The target is a response regulatory domain-containing protein from Dyella.

Target sequence: MMPEWPTIVLVVKEPERAQQIRTQLNEAGLRNMVLTVRCVNELSRLLRTRESRETPHPVGFVIIESHLWRANFSRLNKVRKEGRAPFLPLMVLFDSTVALERFEQARPFLAGGLLAPFTAQGLIRALERLHRQWLATGESDSCTSWRSAVAGWCTADHAASG

Starting binder: SIPELTKEVEKKAAKGRKVHQQIVNLKNKLRRTTSKKERKEIKKKIKKLYKKEERRFKEFNKAKKKLKKAKKAAQ

Backbone model:
Amino acid sequence: MMPEWPTIVLVVKEPERAQQIRTQLNEAGLRNMVLTVRCVNELSRLLRTRESRETPHPVGFVIIESHLWRANFSRLNKVRKEGRAPFLPLMVLFDSTVALERFEQARPFLAGGLLAPFTAQGLIRALERLHRQWLATGESDSCTSWRSAVAGWCTADHAASG
Amino acid sequence: SIPELTKEVEKKAAKGRKVHQQIVNLKNKLRRTTSKKERKEIKKKIKKLYKKEERRFKEFNKAKKKLKKAKKAAQ
């Protein structure tokens, strides 16, 4: 009996790059549904459409290319609010360790960084860093819920290795 | 101070993400639930969490505004 996992939305302009990222997610054993949109307008439409359905497959988090995140920084807060998910986590995809380190030092709210290309372990660490900020409040055992909600392949990795 | 205000914004953000996760978890449970009575109860809980999320979001934005003002004053 396997729980259904929330949707991951990938915001990547170029179809070839989106396919490469989807392949990396599949190779990492990710079992979440992955939907690809090409821009922030499409993300907005997707979030509003899925929120209006009575039994939606909820969006757990978004992976977005850094140039799209940067170009739409102020707009993304509005998009999340209009999609009735103002605290929806964003994972920003970087092509350079220097850019990623600068991003992490700025400590942007509601967003974490991920280096591309990534391994399953790199993705898990990035999710744990974002999740750890959440756990710092100490108000619930959200760590187990987070893993259940966003990263089925963490469970598959442990089963495969063990 | 700016460090204290930054911590406050981070605290409000973390509280908001916790509510988001609770909503996601309940929506997943709703998708698996067939009993009309149980589905009504889950929808009621989700509605309450949306109200809580709205309050958390207002608090988060208020903390961000205070931090922005403090950073501008320190220039």
């Amino acid at each position: 009996m396997m729980p259904e996992w929330p949707t991951i939305v990938l915001v990547v302009k170029e179809p070839e790059r989106a396919q490469q990222i989807r392949t990396q997610l599949n190779e990492a054993g990710l079992r979440n549904m992955v939907l690809t949109v090409r821009c922030v307008n499409e993300l907005s439409r997707l979030l509003r459409t899925r929120e209006s359905r009575e039994t939606p497959h909820p969006v757990g988090f978004v992976i977005i290319e850094s140039h799209l995140w940067r170009a739409n920084f102020s707009r993304l807060n509005k998009v999340r609010k209009e999609g009735r998910a103002p605290f929806l986590p964003l994972m920003v995809l970087f092509d350079s360790t220097v850019a990623l380190e600068r991003f992490e030092q700025a400590r942007p709210f509601l967003a974490g960084g991920l280096l591309a290309p990534f391994t399953a372990q790199g993705l898990i660490r990035a999710l744990e860093r974002l999740h750890r900020q959440w756990l710092a409040t100490g108000e619930s055992d959200s760590c187990t819920s987070w893993r259940s909600a966003v990263a089925g392949w963490c469970t598959a990795d442990h089963a495969a290795s063990g | 101070s700016i460090p204290e205000l930054t911590k406050e914004v981070e605290k409000k953000a973390a509280k908001g993400r916790k509510v988001h996760q609770q909503i996601v978890n309940l929506k997943n449970k709703l998708r698996r639930t067939t009993s009309k009575k149980e589905r009504k109860e889950i929808k009621k809980k989700i509605k309450k969490l949306y109200k809580k999320e709205e309050r958390r979001f207002k608090e988060f934005n208020k903390a961000k505004k205070k931090l922005k003002k403090a950073k501008k004053a320190a220039q």

The structures here were all modeled, so every effect on binding is a prediction rather than a measurement.

The first design, R17S+R32Q, left computed binding about where it started. On the binder's first helix, R17 had packed against the target's L110 and W134 and hydrogen-bonded to the backbone of L130. The much shorter serine gave these up and met L135 instead, while position 32 only grazed the target's N-terminus before and after. The binder's E10 and A13 picked up contact with W134, which may have offset the loss. The starting binder remained the baseline.

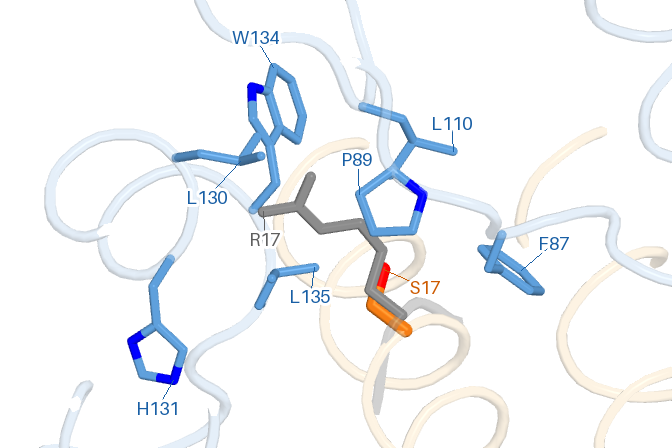
R17S near the target's L110, L130, W134 and L135, with the old side chain in gray, the new one in orange and target residues in blue. Dashes in these pictures mark polar contacts in a single prediction; only those that persist from model to model count as bonds in the text.

With E53Q+F57Y, computed binding rose sharply. Both positions lie on the second helix, and both kept their packing against the target's loop residues P86 and F87. Q53 added a hydrogen bond to the backbone of the target's R84, plausibly because an amide can donate one where a charged glutamate cannot. Y57 kept an aromatic ring in place and extended its reach to the target's K81. Either substitution, or both, could have driven the gain. This design became the baseline.

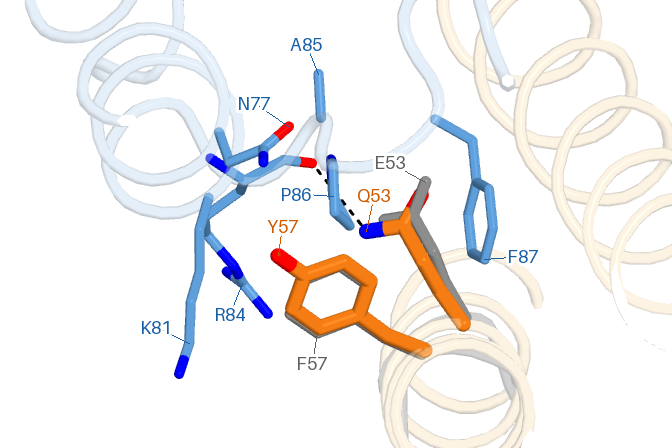
E53Q+F57Y with the target's K81, R84, P86 and F87.

Q21M pushed computed binding up. In the baseline, this first-helix glutamine had no stable contact with the target, whereas methionine packed against the target's W134. A flexible, nonpolar side chain is a natural partner for a tryptophan ring, which probably helped. The binder's K27 also gained contact with the target's P56. M21 was carried forward into the new baseline.

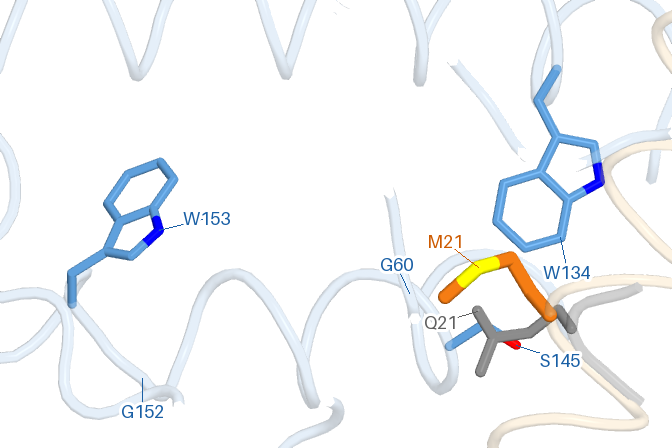
Q21M and the target's W134, S145 and W153.

F60I sent computed binding steeply down. From the second helix, F60 had rested against a hydrophobic patch formed by the target's F87, F109 and L110. Isoleucine still met both phenylalanines but lost L110, and the binder's V9 and E10 came away from F109 as well. Being hydrophobic was apparently not enough here, and the patch seemed to need the reach and flat face of the ring. F60 stayed.

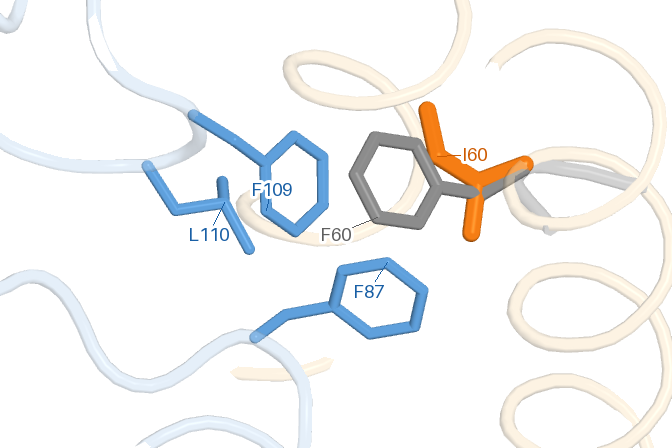
F60I facing the target's F87, F109 and L110.

Computed binding for G16F+R31H fell far below the baseline. Of these first-helix residues, G16 had just brushed the target's F87, and R31 had packed against its P56 and H57. The variant could not be placed on the target with confidence, so there were no new contacts to read. A bulky ring in place of glycine might have crowded the interface, or histidine might have been too short to replace arginine, but this design could not separate the two. Neither was kept.

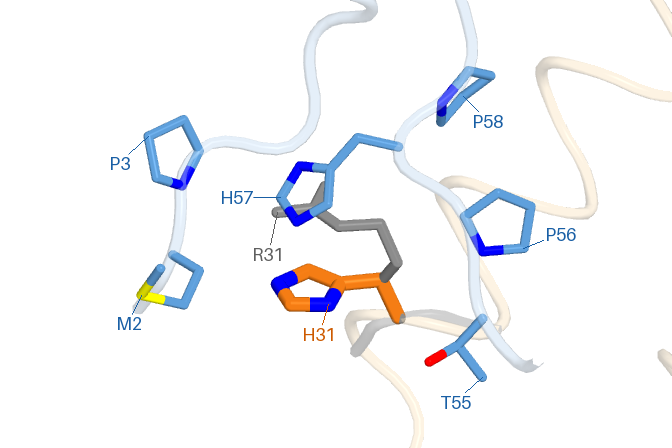
R31H, with the variant laid onto the baseline's pose, near the target's T55, P56, H57 and P58.

A14V made no real difference to computed binding. The first-helix alanine had only skimmed the target's Q133, W134 and T137, and valine likewise skimmed Q133 and W134. The added bulk found nothing firm to press against, and the baseline stood.

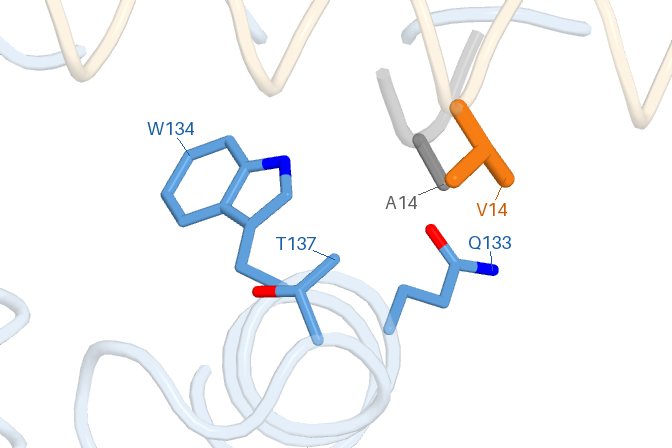
A14V beside the target's Q133, W134 and T137.

Computed binding also held steady with K15E. The lysine, one step along the same helix, had made only glancing contact with the target's T137. Glutamate put a negative charge near the target's E139, an unfavorable pairing in principle, while the binder's M21 gained contact with the target's A149. Any repulsion was perhaps softened by water at this edge of the interface. K15 was retained.

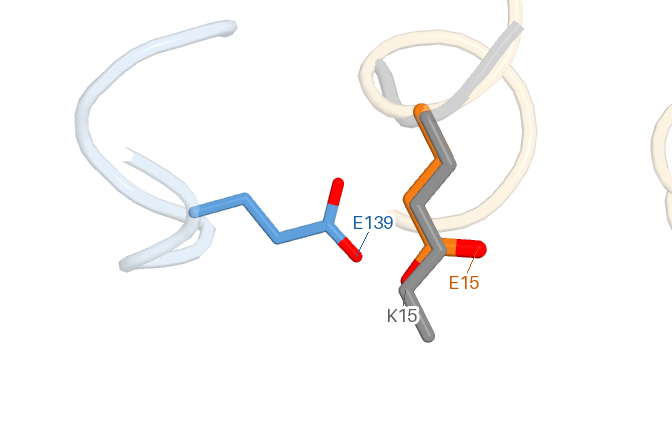
K15E and the target's E139.

R56P lowered computed binding. The arginine had laid its long side chain against the target's F87, which proline hardly reached. Proline also lacks the backbone NH that holds a helix together, so it may have distorted the second helix. Consistent with that, the binder's Q53 and H20 lost their hydrogen bonds to the target backbone at R84 and G60, respectively. New contacts elsewhere with the target's T55 and F109 evidently did not compensate, and the substitution was dropped.

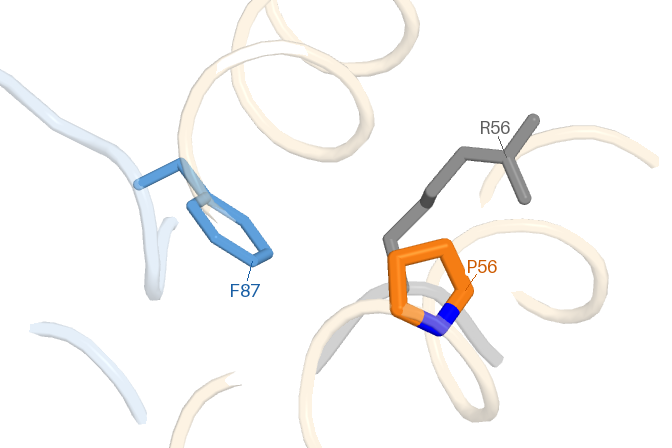
R56P next to the target's F87.

For E10W, computed binding was essentially unchanged. Early in the first helix, E10 had formed a salt bridge with the target's R107 and packed on F109. Tryptophan gave up the charge pair but spread across R107, F109, Q133 and W134. The broader contact may simply have paid for the lost salt bridge, and the baseline kept E10.

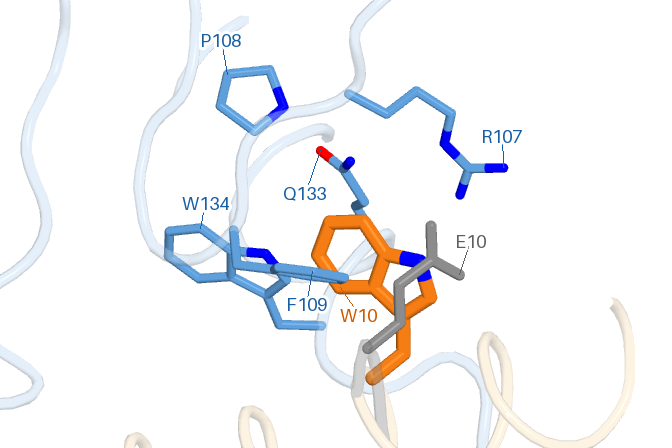
E10W among the target's R107, F109, Q133 and W134.

Q22D moved computed binding neither up nor down. Neither glutamine nor aspartate held a lasting contact with the target from this first-helix position, so the new charge had no evident partner. It was not adopted.

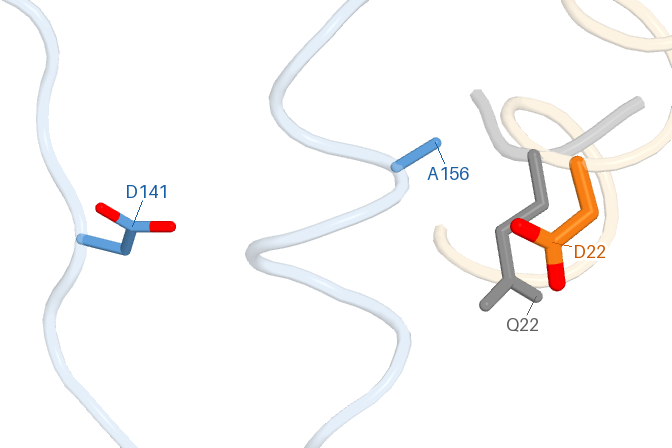
Q22D with the target's D141 and A156.

E10A came out level with the baseline in computed binding. Alanine lost the salt bridge to the target's R107 but still packed on F109. With glutamate, tryptophan and alanine all faring alike, neither the salt bridge nor side-chain size appeared to matter much at position 10. The baseline stayed as it was.

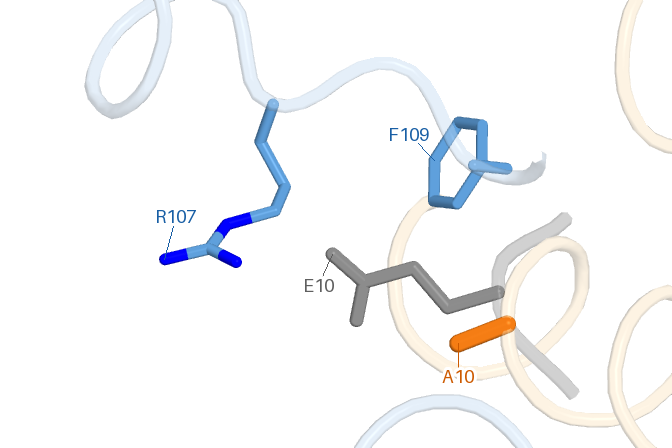
E10A beside the target's R107 and F109.

R17L+Q53Y brought computed binding down. In the baseline, R17 touched the target only lightly, and leucine packed more firmly, against P89, W134 and W146. On the second helix, tyrosine packed on the target's A85, P86 and F87 but lacked the hydrogen bond that Q53 had made to the R84 backbone. Losing that bond is a plausible cause, though the substitutions were not tested separately. Both were discarded.

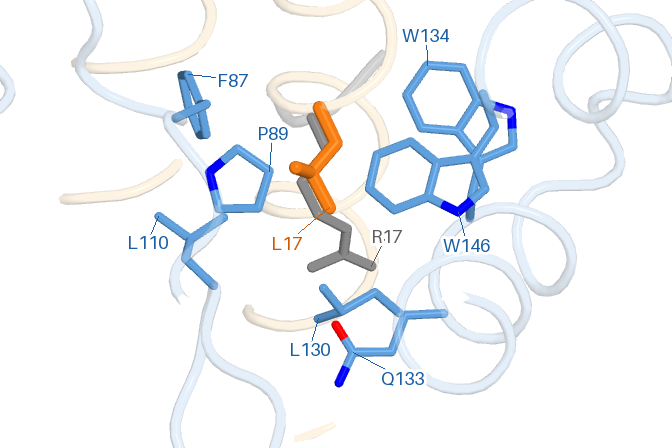
R17L near the target's P89, W134 and W146.

A14Q+M21Y produced about the same computed binding as the baseline. Q14 packed on the target's Q133 and W134, which alanine had only grazed. Y21 kept methionine's contact with W134 and added the target's H131, W146, A149 and V150. The contacts do not explain why so much extra packing brought no gain, and the pair was not carried forward.

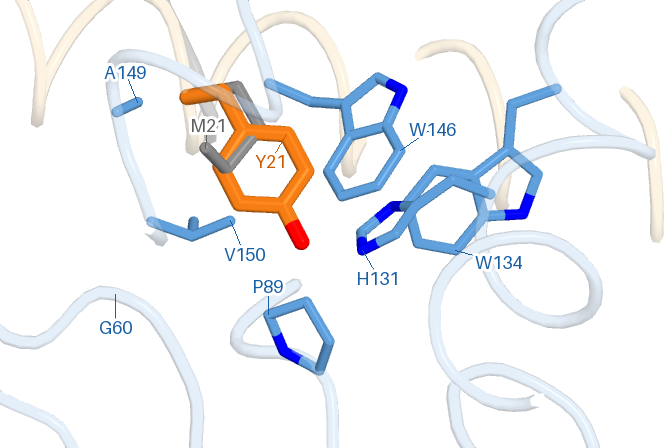
M21Y among the target's H131, W134, W146, A149 and V150.

The charge reversal K27E left computed binding roughly flat. On the first helix, K27 had formed a salt bridge with the target's E51 while packing on P56 and P58. Glutamate kept that packing and paired with the target's R50 instead. With oppositely charged neighbors on offer, this part of the target seemed able to accommodate either sign. K27 remained in the baseline.

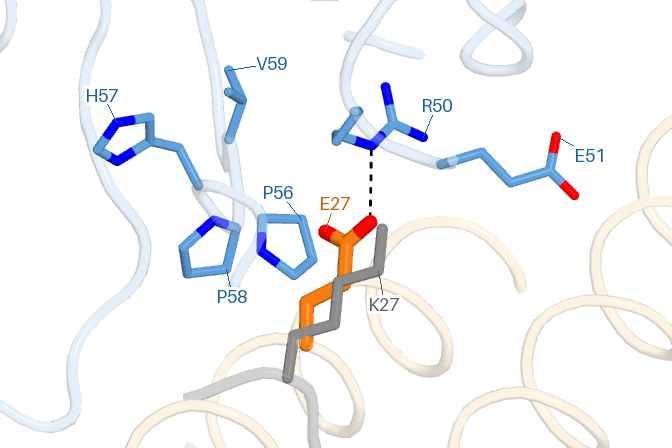
K27E with the target's R50, E51, P56 and P58.

Little happened to computed binding with L30H. The leucine, late in the first helix, had no consistent contact with the target, while histidine packed against its T55. That peripheral touch was apparently too modest to matter, so L30 stayed.

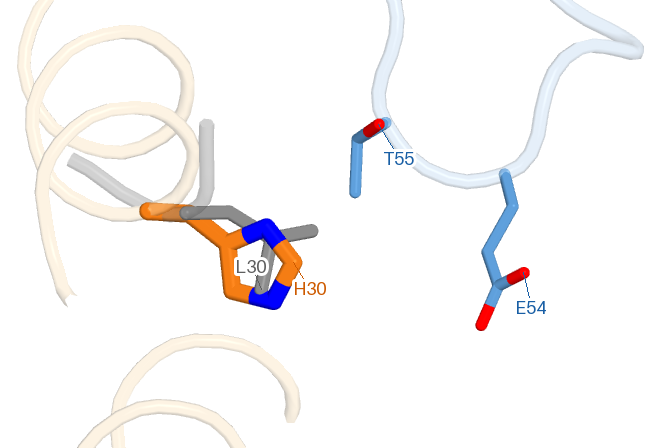
L30H near the target's E54 and T55.

R32Q, this time alone, gave computed binding on a par with the baseline. Arginine had no settled partner, and glutamine packed on the target's P3. The binder's R31 also gained a hydrogen bond to the backbone of the target's T55, and M21 reached its A149 and V150. None of this added up to an advantage, and the baseline was unchanged.

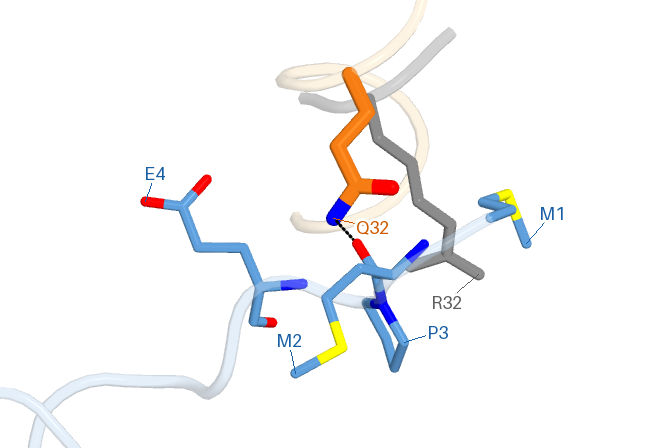
R32Q alongside the target's M1, M2, P3 and E4.

Computed binding dropped heavily with G16N. Glycine had sat just within reach of the target's F87, and with asparagine in its place the model found no reliable binding arrangement. Since nothing else had changed, position 16 was responsible. The first helix may pass too close to the target here to leave room for even a medium-sized side chain. Glycine was kept.

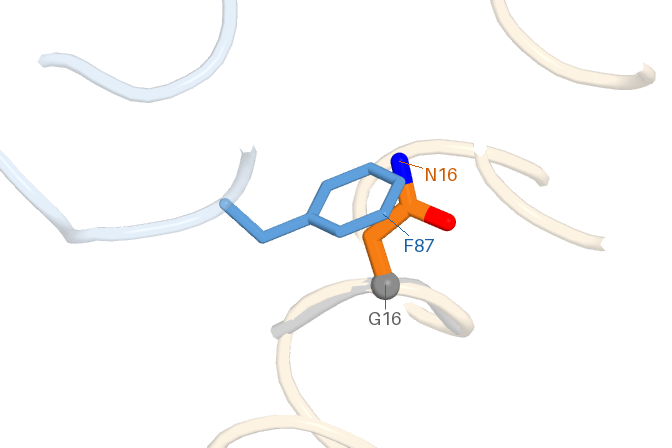
G16N, with the variant laid onto the baseline's pose, beside the target's F87.

G16Y, too, caused a large fall in computed binding. An aromatic ring might in principle have stacked on the target's F87, but again no trustworthy complex emerged. Phenylalanine (alongside R31H), asparagine and tyrosine had now all fared the same way despite their different chemistry, which pointed to lack of space as the likely problem. G16 stayed.

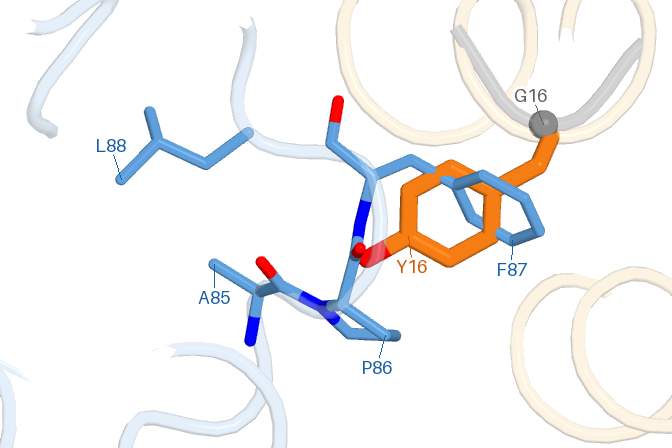
G16Y, with the variant laid onto the baseline's pose, near the target's A85, P86, F87 and L88.

N28L raised computed binding. The first-helix asparagine had only hovered against the target's E4, W5, P6 and P58, and leucine packed on all of them. Tryptophan and proline offer largely nonpolar surfaces, which probably suited leucine better than a polar amide of similar size. The binder's R31 also gained a hydrogen bond to the backbone of the target's T55. L28 joined the baseline.

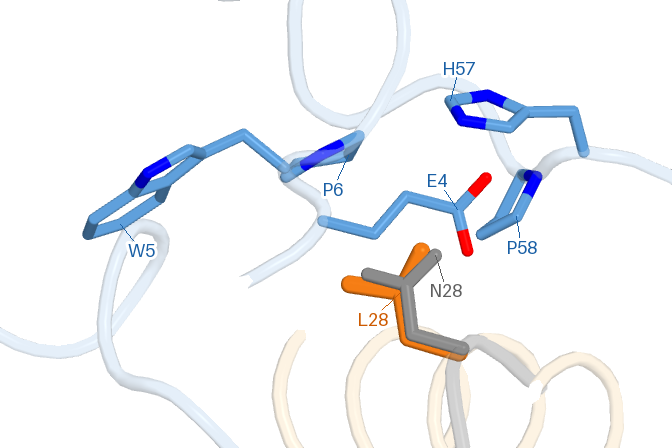
N28L with the target's E4, W5, P6 and P58.

That design was the best overall. It carried Q21M+N28L+E53Q+F57Y, its modeled interface was confident, and its computed binding was far above that of the starting binder.

Final binder: SIPELTKEVEKKAAKGRKVHMQIVNLKLKLRRTTSKKERKEIKKKIKKLYKKQERRYKEFNKAKKKLKKAKKAAQ

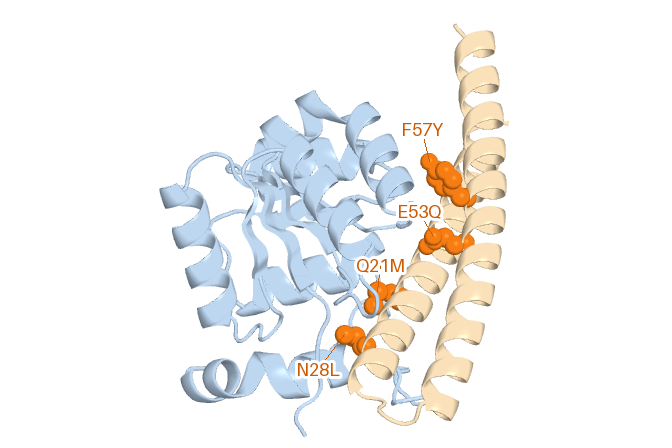
The whole final complex, with the target in pale blue, the binder in pale orange and the side chains that differ from the start as orange spheres.

For this target, the predictions favor a binder that closely surrounds the loop at P86 and F87. On the binder's second helix, that means an aromatic ring at 60 spanning the target's F87, F109 and L110, with R56 lying against F87. They also favor Q53 and Y57 as a pair, an amide for the target's R84 backbone and a ring that reaches K81. On the first helix, H20 meets the same loop and hydrogen-bonds to the target's G60, while V24 and a nonpolar residue such as leucine at 28 cover its P6 and P58. Methionine is preferred to glutamine at 21, although its contact with the target's W134 was not a steady feature of the final model.

Around this core, the binder's K27, R31 and K43 pair with the target's E51, E4 and E54, respectively, though 27 also accepted the opposite charge. Binder positions 10, 14, 15, 22, 30 and 32 tolerated the substitutions tried without any predicted gain, so extra contact alone is a poor guide. The predictions argue against replacing glycine 16 with a medium or large side chain, trading the ring at 60 for isoleucine, or putting proline into the helix at 56.